The target was the TolB N-terminal domain-containing protein from Nitrospirota.

Target sequence: MSWFRLRVWGIVIWVTLSLFVPVWADDDTVVFAVVSDVPKDRSRVSAKALLDGAVSDLKLLPGETILGNPVWRTLEVCHALKLEGMKIEDGFKVSAARVLDASMLPMALQGYAGDCLIKKAVEIAPLAD

Starting minibinder sequence: SEAAAARRRYKRRILRGLEVYFDELFERLAERRAAGDSEEAIEQLEIMIKSVRWATRYVEAMP

In silico complex, binder last:
Amino acid sequence: MSWFRLRVWGIVIWVTLSLFVPVWADDDTVVFAVVSDVPKDRSRVSAKALLDGAVSDLKLLPGETILGNPVWRTLEVCHALKLEGMKIEDGFKVSAARVLDASMLPMALQGYAGDCLIKKAVEIAPLAD
Amino acid sequence: SEAAAARRRYKRRILRGLEVYFDELFERLAERRAAGDSEEAIEQLEIMIKSVRWATRYVEAMP
């Protein structure tokens, strides 16, 4: 048994492992959402999100890269968001977020954004004539 | 009609609330600019102000 066989097996293993590079690295997904609830600790933000052509409730969980992001720190109810991250069993792990103008949301979500802002406005407005 | 009058009062309440919210966001924007915050933080408030203006137009168009 020669040194040559050990080198060949090392190359084969390395190439094989490279061919099985984990697909986990390519699963970032873009999701549009409207924030519906922000708990005080910001650990699980609730949102209405467009998933598979339908609006549904989604839990947003902070990924490691988003915790210091100004967008995450300043999230408020009714924020329209473009999110990047990974769907997980009980929510969406967010790696990047941008606040959107509500008019830039998919049309299915624009109604929810408008209704959210109306509800907020009614809560803010003083009772008047 | 009475129903139309009630809708007009409700619409005015919404518009007043949006105006208050707009003023709060504008004040926060001024504070972030004075604090020398990053362009990203300032842009977020500017975008949210645009969304409130969009919502105001949306409400104004309601019957």
């Amino acid at each position: 048994m020669s040194w040559f066989r050990l080198r060949v097996w090392g190359i084969v293993i390395w190439v094989t492992l490279s061919l099985f590079v984990p697909v986990w690295a390519d699963d970032d997904t873009v999701v549009f959402a409207v924030v519906s609830d922000v708990p005080k600790d910001r650990s699980r933000v609730s949102a209405k999100a467009l998933l598979d052509g339908a609006v549904s409730d989604l839990k947003l969980l902070p990924g490691e890269t988003i915790l210091g992001n100004p967008v995450w720190r300043t999230l408020e109810v009714c924020h329209a968001l473009k999110l990047e991250g990974m769907k997980i069993e009980d929510g969406f792990k967010v790696s990047a977020a941008r606040v959107l103008d509500a008019s830039m949301l998919p049309m299915a979500l624009q109604g929810y954004a408008g209704d959210c802002l109306i509800k907020k406005a009614v809560e803010i407005a003083p009772l008047a004539d | 009609s009475e129903a139309a009058a009630a809708r007009r009062r409700y619409k005015r309440r919404i518009l007043r609330g949006l105006e208050v919210y707009f003023d709060e966001l504008f004040e926060r924007l001024a504070e972030r600019r004075a604090a020398g915050d990053s362009e990203e933080a300032i842009e977020q408030l500017e975008i949210m102000i645009k969304s409130v203006r969009w919502a105001t137009r949306y409400v104004e168009a309601m019957p």

All structures and outcomes were computed rather than measured, with each effect on binding judged from the predicted interface.

## Mutant 1: V20I

The call for V20I was that predicted binding went up. Position 20, on the binder's first helix, rested against the target's I124 both before and after. Isoleucine's extra carbon may have filled out this hydrophobic contact, although the binder's Y21 lost a hydrogen bond to target E76. This mutant became the working design, the basis for further changes and comparisons.

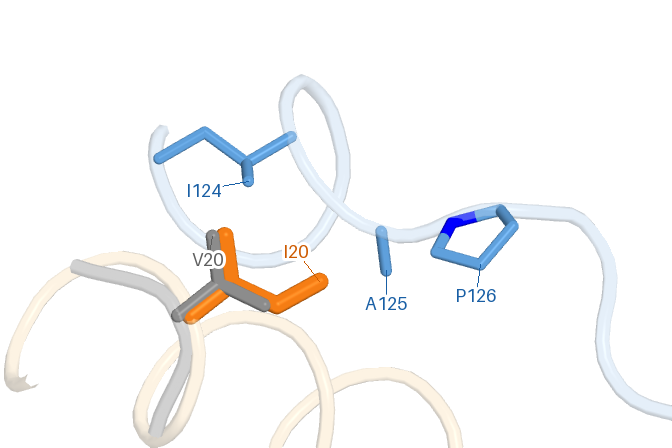
V20I near target I124, A125 and P126, with the old side chain gray, the new one orange and target residues blue. These views use one predicted model apiece and draw its polar contacts as dashes; the description keeps to bonds found in a majority of the models.

## Mutant 2: M48V

Compared with the working design, M48V produced tighter modelled binding. Methionine, on the second helix, had touched target C78 and H79, whereas valine kept only H79. The binder's Q44 also lost contact with H79. These losses did not explain the gain, though a compact, less flexible side chain may have suited the site. The change was kept.

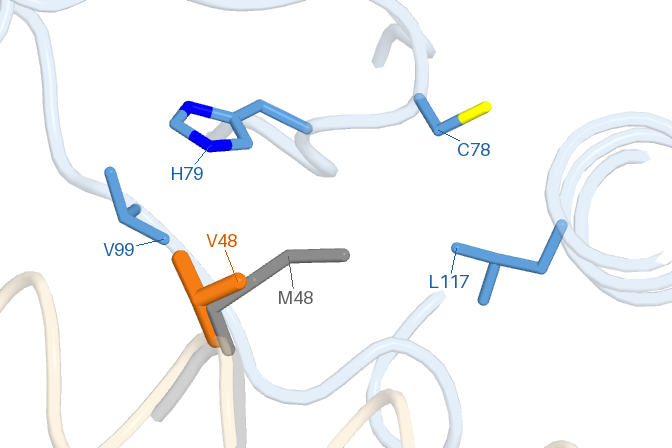
M48V beside target C78, H79, V99 and L117.

## Mutant 3: E40R

The predicted effect of E40R on binding was neutral. Glutamate had leaned on target P70, while arginine left that contact and brought its positive charge near target R98. Neither seemed to matter much, suggesting that position 40 contributed little. The working design retained E40.

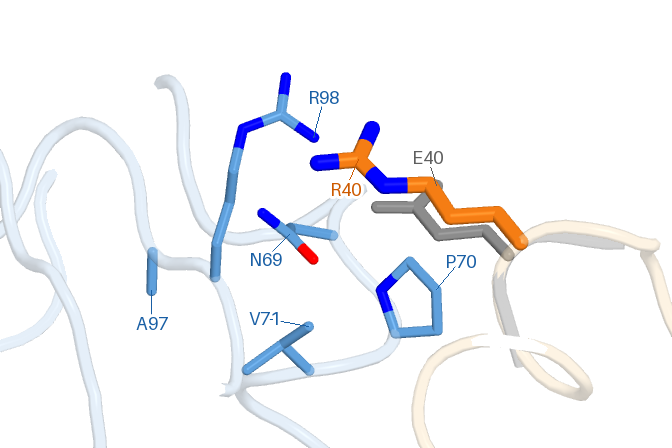
E40R with target P70, V71 and R98.

## Mutant 4: S51R

S51R was evaluated, and the computed call was strongly unfavorable. The serine, on the second helix, had hydrogen-bonded to the backbone of target A102. Arginine instead pressed against target A102 and L117. Elsewhere, the binder's Y21 lost its hydrogen bond to target K120, and its E40 and I47 lost contact with target P70 and D101, respectively. A long, charged side chain probably fitted poorly among these nonpolar neighbors. S51 stayed.

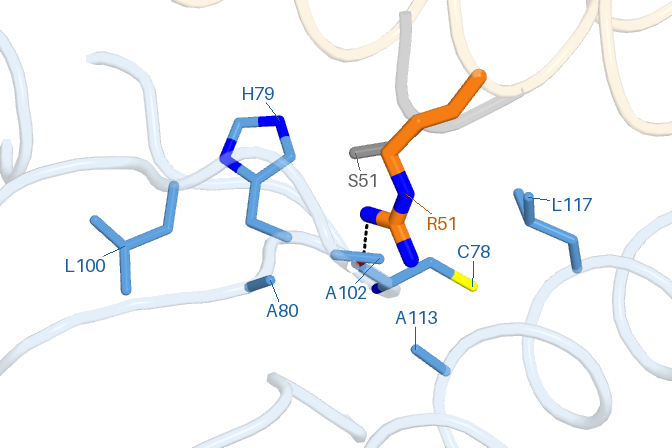
S51R among target H79, L100, A102 and L117.

## Mutant 5: Q44W

Relative to the working design, Q44W was predicted to bind worse. Glutamine had touched target V99 and hydrogen-bonded to T74. Tryptophan spread across target V71, T74, H79 and V99 without that bond, and the binder's E40 came away from target P70. Touching more residues did not mean a better fit, perhaps because the large ring crowded the site. The change was dropped.

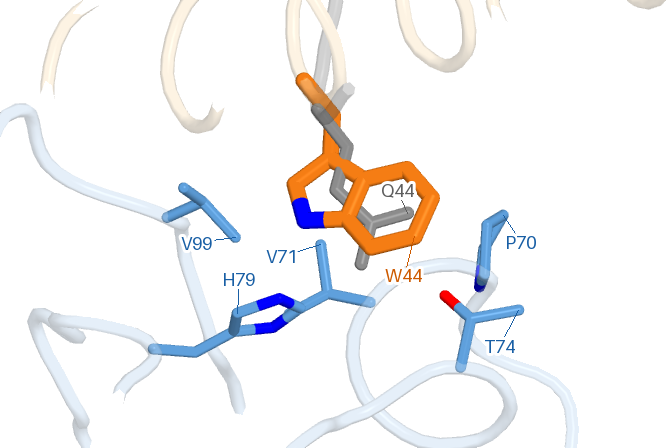
Q44W with target V71, T74, H79 and V99.

## Mutant 6: I47P

I47P gave a binder expected to be on par with the working design. Proline held on to target V99 and L100 but not D101, and the binder's E40 lost target P70. On the binder's first helix, R13 gained a hydrogen bond to the backbone of target A125 and a contact with P126, while binder R16 reached A125. These gains may have offset the strain that proline usually puts on a helix. The change was not kept.

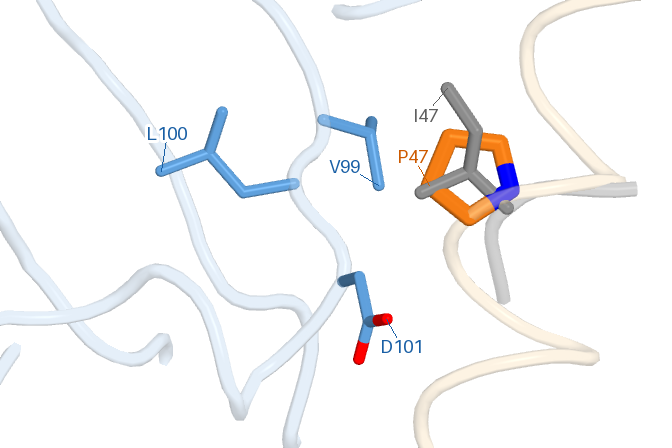
I47P against target V99, L100 and D101.

## Mutant 7: R13K

For R13K, predicted binding was flat. Arginine had hydrogen-bonded to the backbone of target V122 and touched A125. Lysine simply lay against V122, and the binder's E40 lost its contact with target P70. The hydrogen bond therefore appeared dispensable, but the working design kept R13.

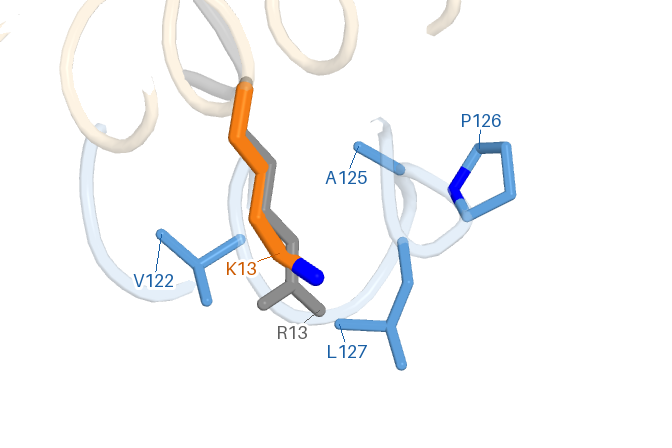
R13K near target V122, A125, P126 and L127.

## Mutant 8: I20P/E40A

Set against the working design, I20P/E40A produced much looser modelled binding. Proline only grazed target I124, where isoleucine had sat firmly, and alanine gave up glutamate's contact with target P70 without finding a lasting replacement. Proline lacks the backbone NH that a helix uses, so it may also have distorted the first helix. It was the likelier cause, though the changes were not separated. Both were discarded.

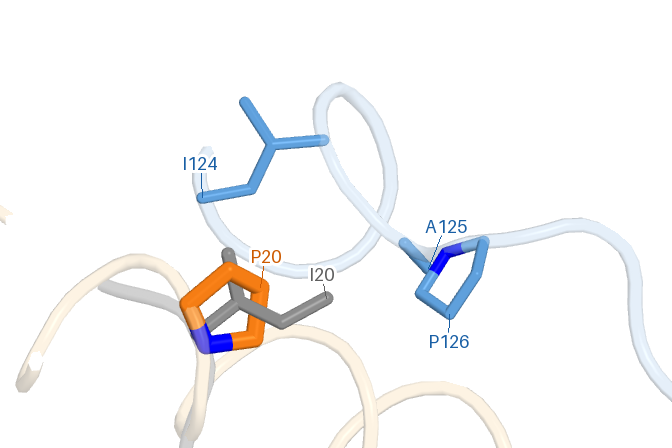
I20P beside target I124, A125 and P126.

## Mutant 9: G17I

The computed effect of G17I on binding was a large reduction. Glycine, on the first helix, had lain just within reach of target A121, I124 and A125. Isoleucine pushed against target A121 and V122, and its neighbors rearranged. Binder L18 moved from target A121 to I118, binder I20 moved from target I124 to A125, and binder Y21 picked up target A121. The binder's R13 also lost its hydrogen bond to target V122. Having no side chain at position 17 probably let the helix approach the target closely. G17 stayed.

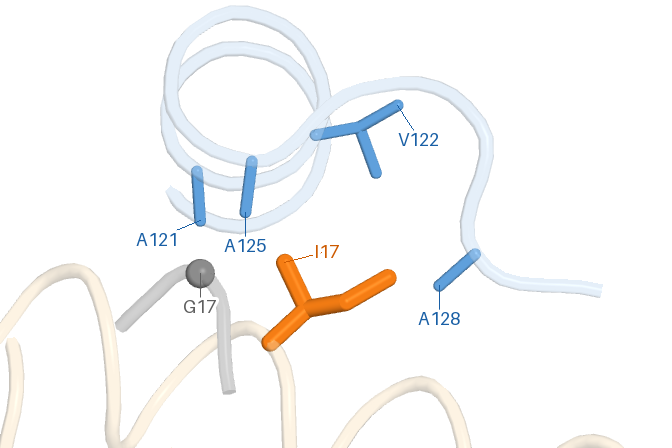
G17I facing target A121, V122 and A125.

## Mutant 10: I47A/Y58R

When I47A/Y58R was evaluated, the prediction was favorable. Alanine kept target V99 and L100 and released D101, which the binder's K50 now touched. Further along the second helix, tyrosine's faint contact with target I118 gave way to arginine's faint contacts with Q110, G111 and G114. The binder's E40 lost target P70. Alanine is small and favors helices, which may have helped, but neither change could be credited alone. Both entered the working design.

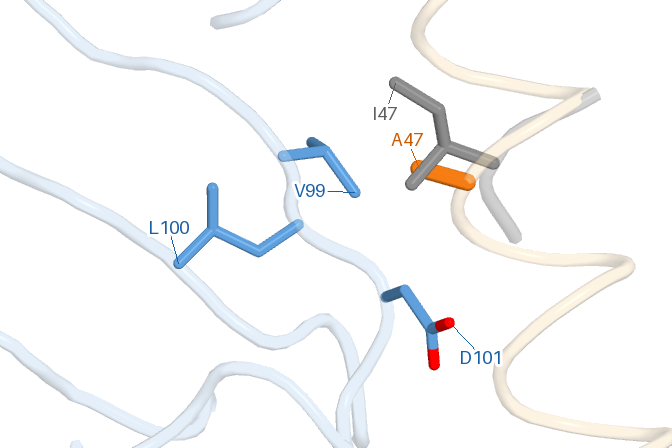
I47A against target V99, L100 and D101.

## Mutant 11: Q44H/S51M

Relative to the updated working design, Q44H/S51M was expected to bind about the same. Histidine lost the hydrogen bond to target T74, kept V99 and added V71. Methionine gave up serine's hydrogen bonds to the backbone of target L100 and A102, and lay along D101 and A102. This suggested that S51R had suffered more from arginine's charge or shape than from lost hydrogen bonding. Neither change was kept.

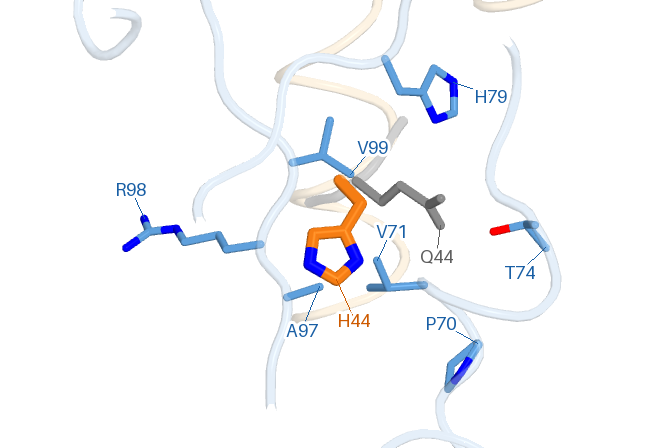
Q44H with target V71, T74, H79 and V99.

## Mutant 12: A47S

A47S was predicted to leave the binder level with the working design. Serine preserved alanine's contacts with target V99 and L100 and added a hydrogen bond to the V99 backbone. A hydroxyl must shed water to form such a bond, which may have cancelled the benefit. A47 remained.

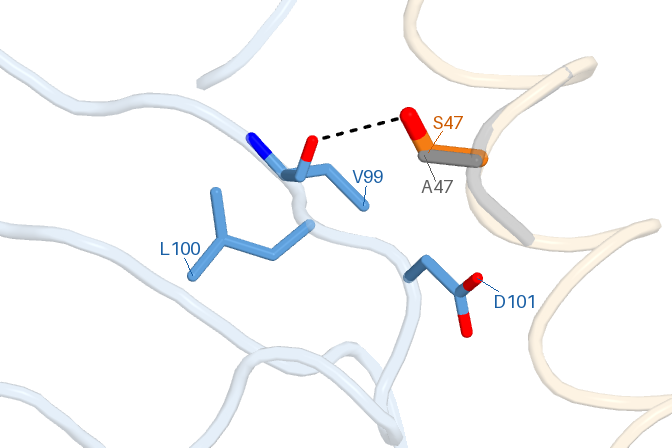
A47S beside target V99, L100 and D101.

## Mutant 13: Y10I/A55Y

The call for Y10I/A55Y was that predicted binding fell sharply. On the first helix, isoleucine failed to hold tyrosine's contact with target V122. On the second, alanine had sat against target L117, and the new tyrosine spanned G114, L117 and I118. The binder's W54 lost target A113 and G114, and its R13 lost target L127. The ring at position 55 plausibly displaced W54, although the pairing left the cause uncertain. Both changes were dropped.

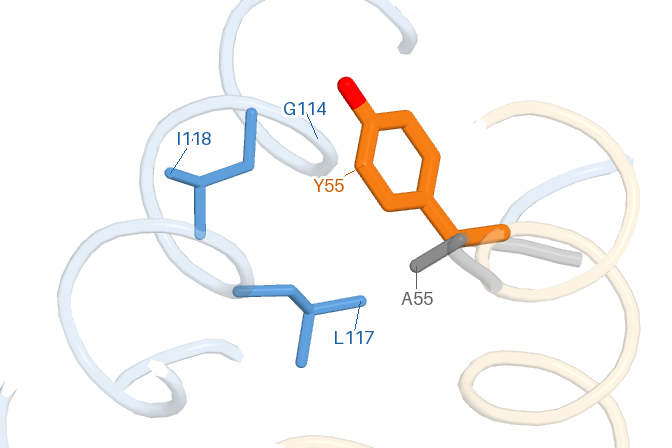
A55Y facing target G114, L117 and I118.

## Mutant 14: I20L/K50H

Compared with the working design, I20L/K50H produced equivalent modelled binding. Leucine met target I124 as isoleucine had, and histidine took over lysine's contact with target D101. Position 20 seemed to accept either hydrophobic isomer, and position 50 seemed not to need a full positive charge. The working design was unchanged.

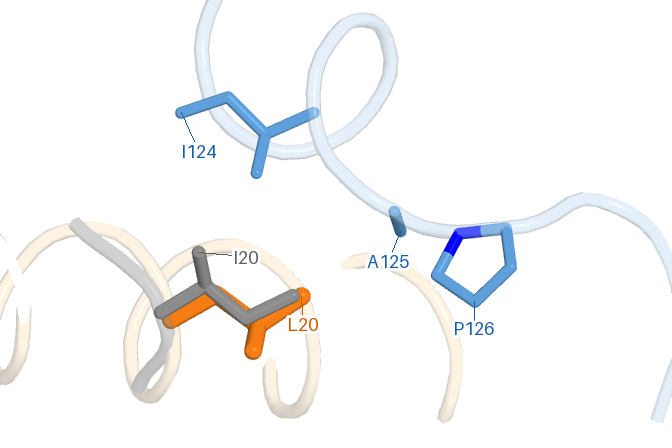
I20L near target I124, A125 and P126.

## Mutant 15: Q44H/W54Q

The predicted effect of Q44H/W54Q was a steep drop in binding. Histidine kept the hydrogen bond to target T74 and touched V71, L75 and V99. Tryptophan had covered target A102, S103, Q110, A113 and G114, whereas Q54 merely brushed target D101. The binder's A47 lost contact with target L100, and its S51 lost a hydrogen bond to the same residue. Binder Y21 switched its hydrogen bond from target K120 to E76 and gained L117, while binder R32 reached target T74.

Because Q44H had been tolerated alongside S51M, removal of the broad tryptophan ring was the likelier cause. Neither change was carried forward.

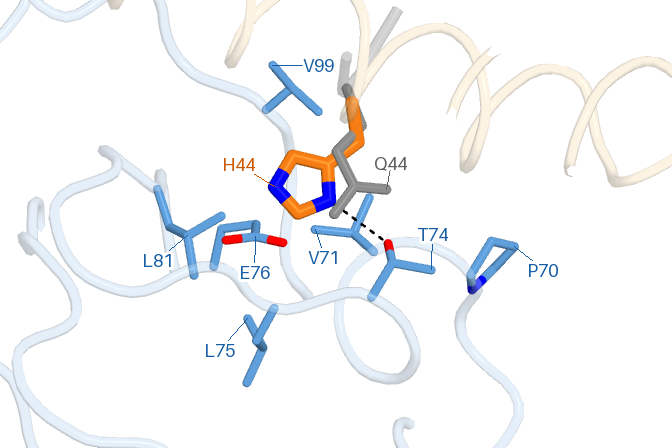
Q44H among target V71, T74, L75 and V99.

## Mutant 16: Y10R

Y10R was assessed, and the computed call was neutral. Tyrosine had rested on target V122, while arginine only skimmed I118 and V122. The binder's R13 also stopped packing against V122. An aromatic ring thus seemed unnecessary here, which strengthened the suspicion that A55Y had caused the loss in Y10I/A55Y. Y10 was retained.

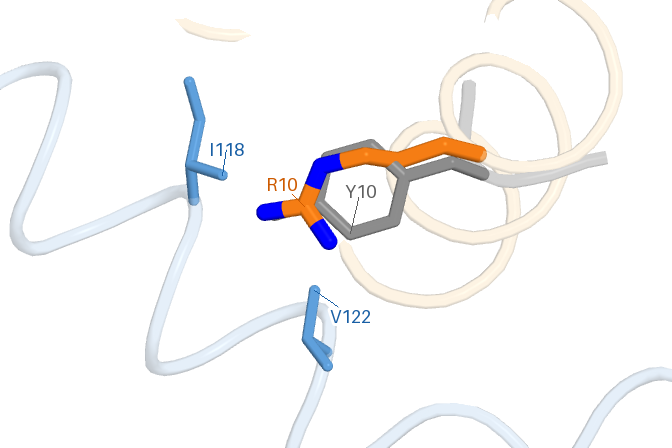
Y10R beside target I118 and V122.

## Mutant 17: Q44E

Q44E was predicted to bind about as well as the working design. Glutamate lost the hydrogen bond to target T74, stayed against V99 and gained V71. That bond appeared optional, pointing to bulk as the more probable problem with Q44W. The change was not adopted.

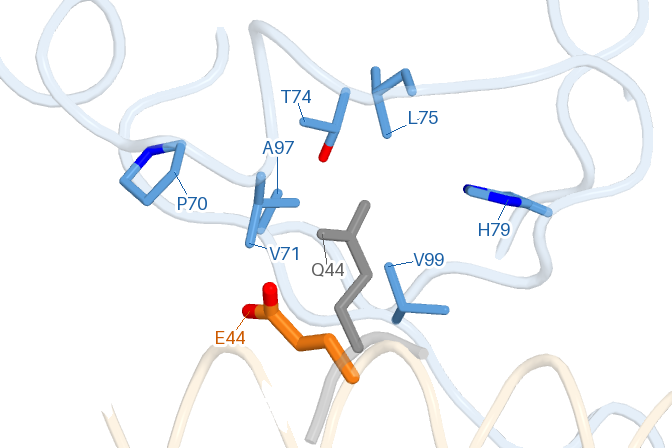
Q44E with target V71, T74, H79 and V99.

## Mutant 18: R13L

R13L gave a binder expected to match the working design. Arginine had touched target V122 and L127 and hydrogen-bonded to the V122 backbone. Leucine offered only nonpolar contact with target V122 and A125, which apparently sufficed, in line with R13K. The working design kept R13.

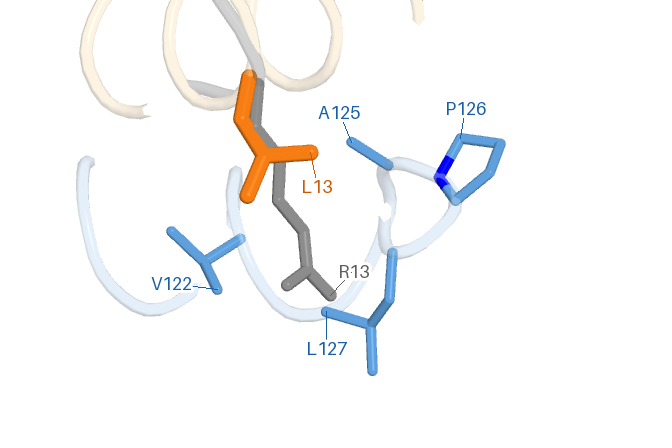
R13L near target V122, A125, P126 and L127.

## The final design and what the target favored

The best design carried V20I/I47A/M48V/Y58R. Its predicted binding ranked far above that of the start, and its interface was modelled with confidence.

Final sequence: SEAAAARRRYKRRILRGLEIYFDELFERLAERRAAGDSEEAIEQLEAVIKSVRWATRRVEAMP

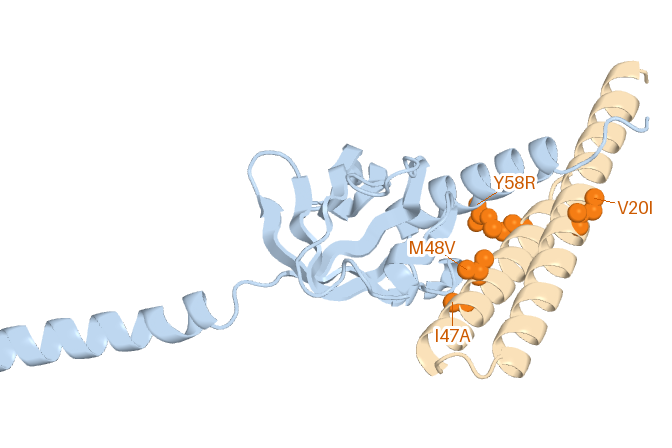
The whole final complex, with the target pale blue, the binder pale orange and the side chains that differ from the start as orange spheres.

On the binder's first helix, the predictions favored glycine at 17 and isoleucine, or probably leucine, at 20 against target I124. Binder I14 and L18 extended this hydrophobic face over target I118 and A121. Binder Y21 hydrogen-bonded to target K120, and binder R28 formed a salt bridge with target E76. These last four positions were never varied, so their importance was inferred from contacts alone.

On the second helix, the predictions favored tryptophan at 54, lying across target A102, S103, Q110, A113 and G114, with a small alanine at 55 against target L117. Valine outperformed methionine at 48 beside target H79, and alanine at 47 with arginine at 58 helped as a pair. Position 51 suited an uncharged residue near target A102, and position 44 a medium-sized polar one near target T74 and V99. Binder positions 10, 13, 40 and 50 each tolerated substitution.

The predictions argued against isoleucine at 17, tryptophan at 44 and arginine at 51. Less directly, from paired changes, they also argued against proline at 20, a large ring at 55 and removal of W54. Overall, they favored side chains that fitted the available space over those that simply added contacts or hydrogen bonds.